# Side-chain changes in a minibinder against IscR

IscR is a bacterial helix-turn-helix transcriptional regulator. The site addressed here combines a helical surface, rich in arginine and glutamine, with a neighbouring loop.

Target sequence: MLKPPKKMALAVEAVVDIAFHGAANPVQSQDIARRLGLPRRYLEQVMQQLVRAGILRGVRGPRGGYRLARERRRITVGEILRVLAGQEEEGGAPPASGSALGREVMAPLWQSIESEAMHRLDAITIEDLCVEAERKGLESESRAHVDFVI

Starting binder, 91 residues: GDKEELKLAKKALKAAKKAYKKFKKYAEKNLHKYSAEELELMVYAVQDLQMEIKELAFKANTPEIIDTYYDIVEVLKEMQEILLEAFDKAQ

Structure prediction before any mutation:
């Protein structure tokens, strides 16, 4: 079963977390780490990569934290994954066997599948994921919500 | 080189941990004496230092050096939490 490396999956989750919870105020890294069950130190490394890539920006001050650097409809899953893939220079396509079969048939096949997957992920925005989260009944901490108990 | 940078980074980490312990002790007795504005300036200063260390981590080439820099960032975040608590009380 194919799934992204944990670091890449968590980076997407962190960006969605910020987009979903941070409409009114910047989101603090400790809150992201708490919600996602992550070590804060690991999260900070990922967050810095996303800031350097122009996906997130830091906000200074006592009420600071992280915000999206662009509108959530303009940030794609594919672009986030590329940022994290660039930092894992050892990852990527499977090593070629060194045979002509490996070079001429298998490597192009794997690259084609990977390219098609990334193309699809480039069509999925952070807004799409936030809308799906709302559809599933997830609740933003940034929104006041008055529950009426009957 | 990388060996020299790692040595300096680990020395800085040790110094940061030592400074944190002194700061925590000082803060327990003294941060209530500062205005919210003064505490805010201290938060800015700690955040600026975090950003400087993160920049060093970004430029570093060795995983151990990068990890050491982020250990320093973690110490600075602990200091920041103490300042934020005092800031909230001073408002």

All structures and outcomes below are computed predictions, and none has been checked by experiment.

The binder's second and third helices face target R40, R41, E44, Q45, Q48 and R52 on the helical surface, and R60, G61, P62 and R63 in the loop. Each variant is made from the running best, initially the starting binder, and compared with it.

## The target's helical surface

The E55Y+Y70W change seems to hurt predicted binding badly. In the starting binder, E55 forms a salt bridge with target R52 and Y70 rests against target Q45. The variant cannot be placed reliably, so the lost charge and the larger ring both remain possible causes.

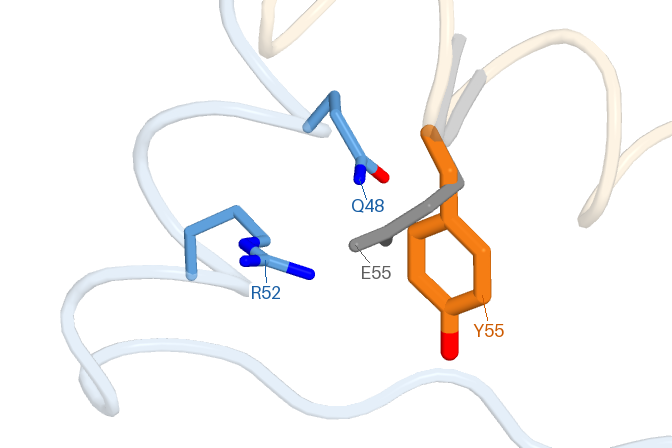
E55Y overlaid on the earlier pose near target Q48 and R52, with the old side chain gray, the new one orange and target residues blue. Dashes in these pictures mark polar contacts in a single prediction; the text follows the consensus of the predictions, so the two can differ.

For the K54Y variant, the predicted strength of binding grows greatly. On helix 2, binder K54 pairs with target E44 and lies against Q48, whereas tyrosine hydrogen bonds to E44 and packs against both. The ring probably adds a broad, rigid contact surface while its hydroxyl preserves a polar link. K54Y is carried forward.

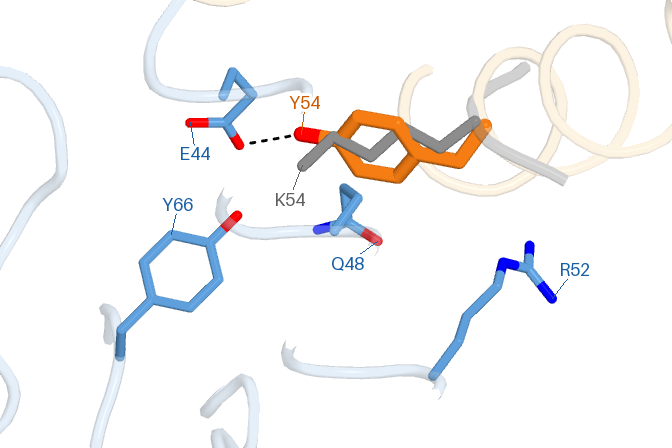
K54Y with target E44, Q48, R52 and Y66.

If E74L is tested, it should come out about level with the running best. This helix 3 position trades a salt bridge with target R40 for packing against R40 and R41. Elsewhere, binder Y54 and K77 stop packing against target E44 and R40, respectively, and binder D67 loses its backbone hydrogen bond to R41. Gains and losses may cancel, and the change is not kept.

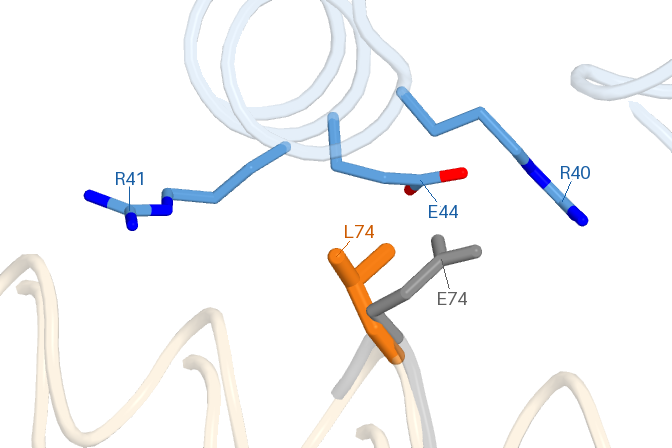
E74L with target R40, R41 and E44.

P63Q+E74M+F87W is predicted to be a better binder. M74 gives up the salt bridge with target R40 but lies against R40, R41 and E44, plausibly because flexible methionine fits along their aliphatic stems. Binder Q63 grazes target Q45, where proline had no lasting contact, and W87 covers target P62 and R63 as phenylalanine did. A salt bridge from binder D67 to R41 and the packing of K77 against R40 are lost. No change can be credited alone, and all three are carried forward.

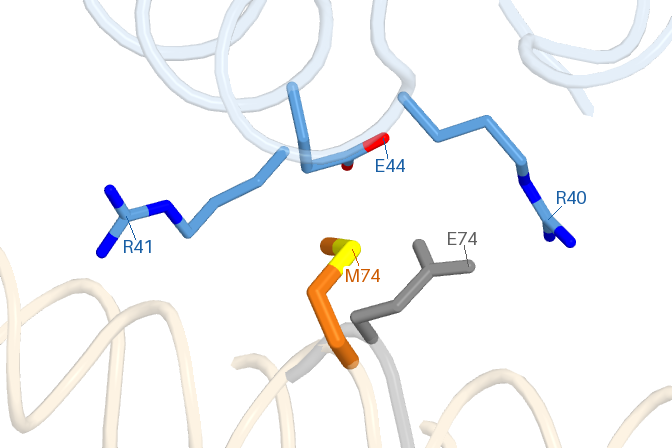
E74M with target R40, R41 and E44.

## Binder helix 2 and its partners

Introducing Q47D into the binder sharply decreases its predicted affinity. Q47 lies along target R60 and G61 and hydrogen bonds to the G61 backbone, while the variant has no dependable binding geometry. Aspartate is shorter and lacks the amide donor, so it probably cannot make that bond.

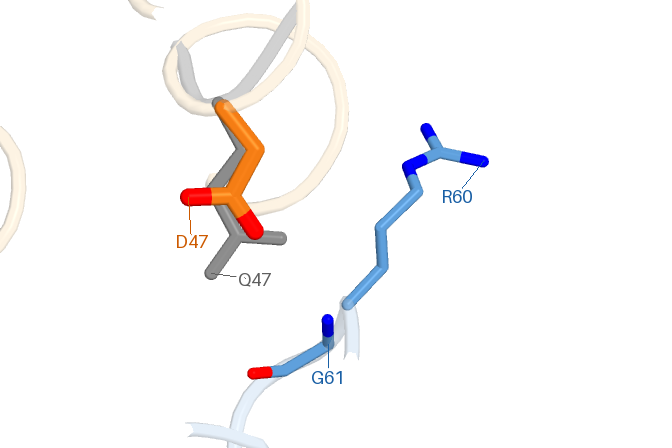
Q47D overlaid on the earlier pose, with target R60 and G61.

The Y54K change seems to do considerable harm to modelled binding. Lysine restores the salt bridge with target E44 and still touches Q48, but packing against E44 disappears, as does the contact of binder V43 with target P62. This reversal supports the inference that the ring is worth more here than a charge pair.

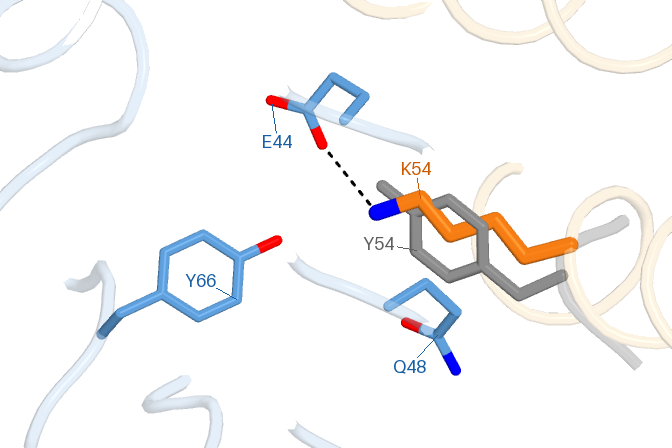
Y54K with target E44, Q48 and Y66.

For D48Y+F58E, the computed strength of binding shrinks markedly. Binder D48 had paired with target R60, and F58 had leaned on target R52. The binder now sits differently, with Y48 finding no stable partner and E58 only brushing target L38, P39 and R40. Either original contact may help set the orientation.

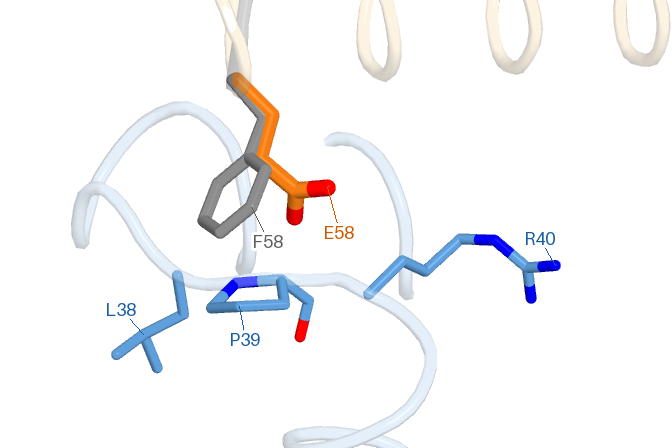
F58E with target L38, P39 and R40, the old binder overlaid on the new pose.

## Contacts across the loop and the helical surface

If Y70A+E81K is tested, it should fall far behind the running best. In that design, binder Y70 nestles among target R41, E44, Q45 and Q48, and E81 pairs with R40. Neither replacement keeps a regular contact, and the binder docks another way. Removing the ring and placing a positive charge near arginine are both plausible costs.

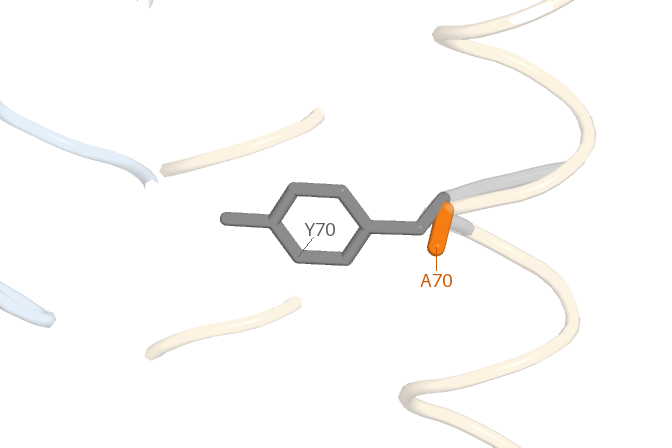
Y70A, the old binder overlaid on the new pose, with no target residue near enough to draw.

Y44K+D67S is expected to be a much worse binder. Binder Y44 normally covers target R60 and G61, while D67 touches target R41 and makes a backbone hydrogen bond to it. No trustworthy complex emerges. Repulsion between the lysine and R60 may contribute, although its effect cannot be separated from that of D67S.

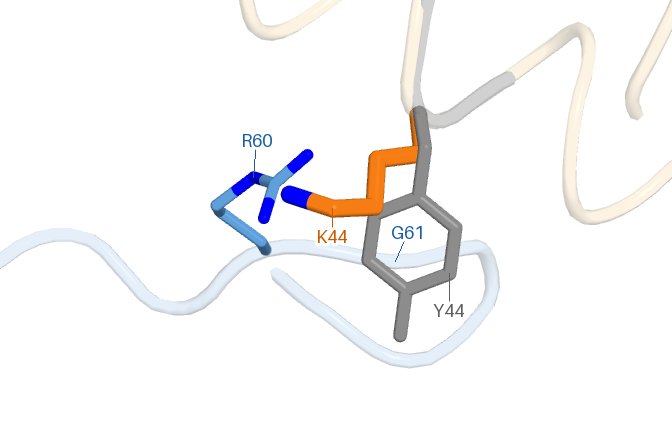
Y44K overlaid on the earlier pose, with target R60 and G61.

Introducing D48E greatly lowers the modelled affinity. The charge is unchanged, but the acid pairs with target R40 instead of R60 in a different binding arrangement. The original salt bridge appears to suit the shorter reach of aspartate.

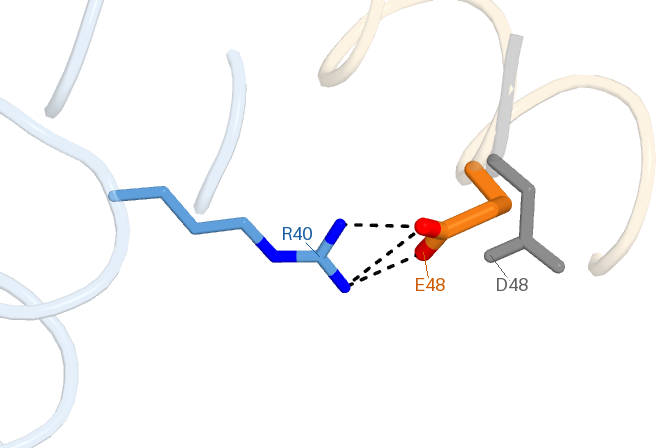
D48E with target R40, the old binder overlaid on the new pose.

The Y44E+E55H+E81D combination seems to weaken predicted binding severely. It removes the binder's ring from target R60 and G61, takes away the acid paired with R52, and shortens the acid paired with R40. The variant's placement is too uncertain to show which loss matters most.

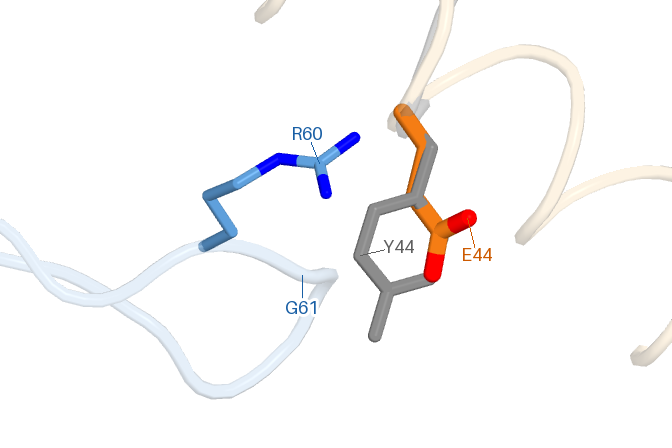
Y44E overlaid on the earlier pose, with target R60 and G61.

## Binder helix 3 and its neighbours

For E81N+W87V, the expected strength of binding drops steeply. Binder E81 had formed a salt bridge with target R40, and W87 had covered target P62 and R63. No convincing pose is found. Valine may be too small to reach the loop, but this pair does not isolate that effect.

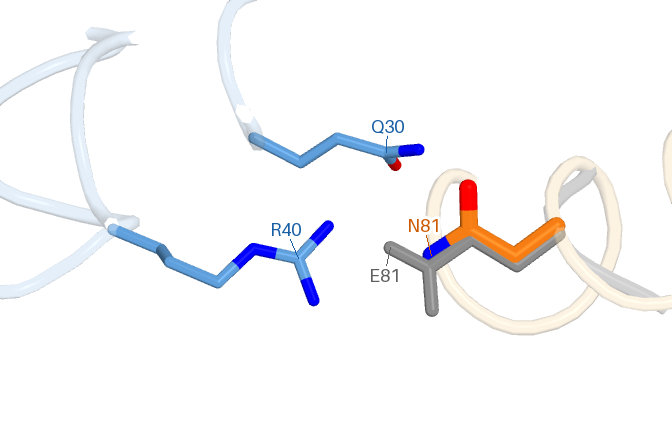
E81N overlaid on the earlier pose, with target Q30 and R40.

If Y54R+Y70W+E81D is tested, it should trail the running best by a wide margin. Both binder tyrosines that pack against target E44 and Q48 are replaced, and the acid facing R40 is shortened. Without a reliable model of the complex, contacts cannot apportion the loss.

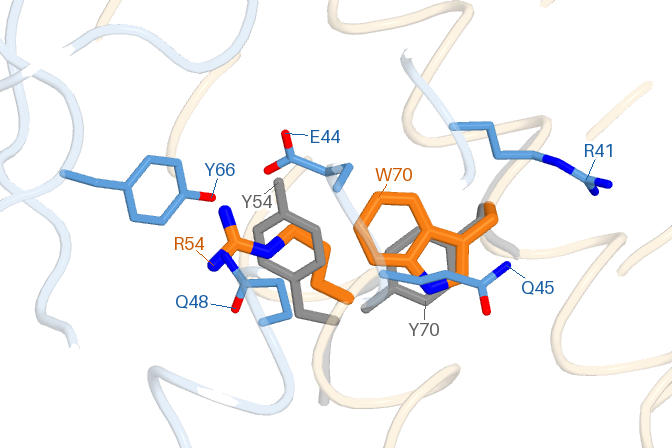
Y54R+Y70W overlaid on the earlier pose, with target R41, E44, Q45, Q48 and Y66.

Y44F+D67E+E81D is predicted to be a far poorer binder. The pose shifts, and F44 lies over target G61 and P62, where tyrosine covered R60 and G61. Binder positions 67 and 81 disengage from target R41 and R40. Binder Q47 and Y70 also stop packing against G61 and R41, respectively, and E78 loses its salt bridge with R40. Even conservative changes can apparently combine to unsettle the wider interface.

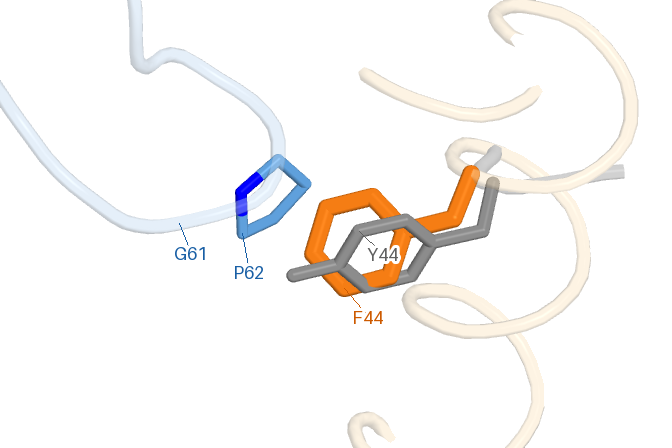
Y44F with target G61 and P62, the old binder overlaid on the new pose.

Introducing F58Q+Y70N+D71L strongly reduces the computed affinity. Previously, binder F58 met target R52, Y70 lay on the helical surface and D71 paired with R41. In the rearranged complex, Q58 hydrogen bonds to the backbone of target G37, L71 touches target F148 and N70 has no consistent partner. These contacts seem a poor exchange for the rings and the salt bridge.

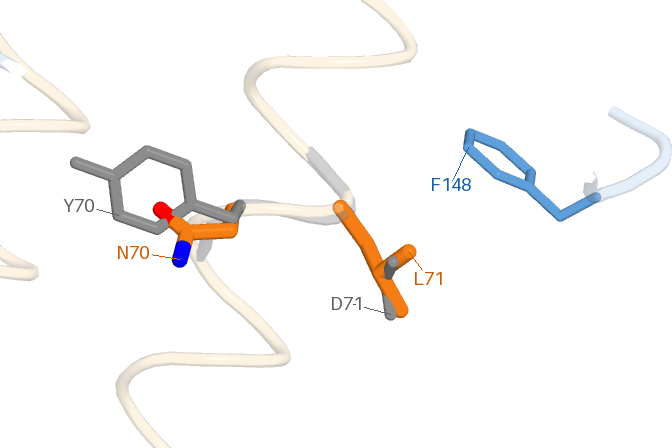
Y70N+D71L with target F148, the old binder overlaid on the new pose.

The E81N+L84V change seems to help predicted binding. Binder N81 exchanges the salt bridge with target R40 for a hydrogen bond to target Q30, and the smaller V84 keeps leucine's contact with target P62. The charge at 81 may be dispensable because binder E78 still pairs with R40. E81N also appears in the much poorer E81N+W87V, which suggests that W87V is costly or that asparagine needs V84 nearby. Neither E81N nor L84V is tested alone, and both are kept.

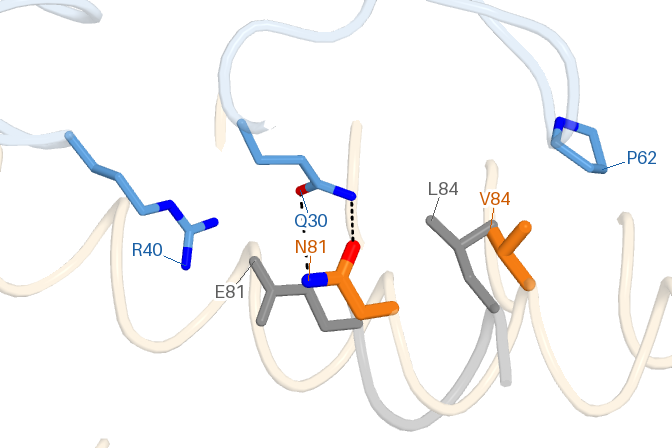
E81N+L84V with target Q30, R40 and P62.

## The whole interface

The best design overall carries K54Y+P63Q+E74M+E81N+L84V+F87W and is predicted to bind far better than the start.

Final sequence: GDKEELKLAKKALKAAKKAYKKFKKYAEKNLHKYSAEELELMVYAVQDLQMEIYELAFKANTQEIIDTYYDIVMVLKEMQNILVEAWDKAQ

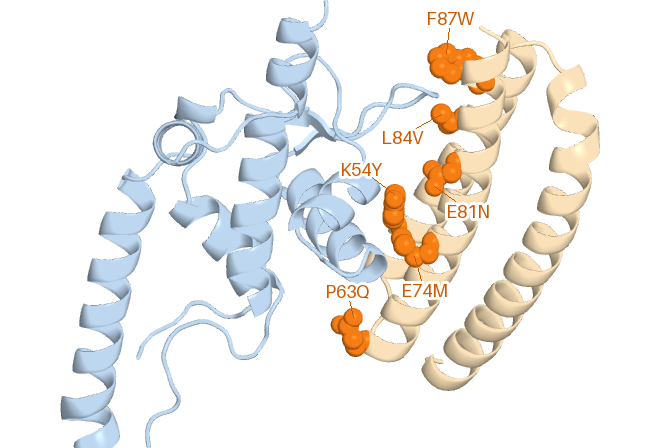
The final complex, with the target pale blue, the binder pale orange and side chains that differ from the start as orange spheres.

On the target's helical surface, the predictions favor broad packing bordered by acids. Tyrosine at binder position 54 has the clearest support, outperforming lysine in both directions of the swap. Y70, F58 and M74 extend the packing, while E55, D71 and E78 pair with target R52, R41 and R40, although their individual contributions are not established.

At the target loop, the predictions favor precise polar contacts, with binder Q47 reaching the G61 backbone and D48 meeting R60. Binder Y44, V84 and W87 cover the loop, and the neutral amide of N81 reaches nearby target Q30, with support for these coming only from combined changes.

The changes to avoid most clearly are Q47D, D48E and Y54K. Every combination that replaces binder Y44, F58, Y70 or W87, or puts aspartate at 81, also fares much worse. Overall, the predictions favor keeping the aromatic cover and matching the length of each polar side chain to its partner, since complementary charge alone does not appear sufficient.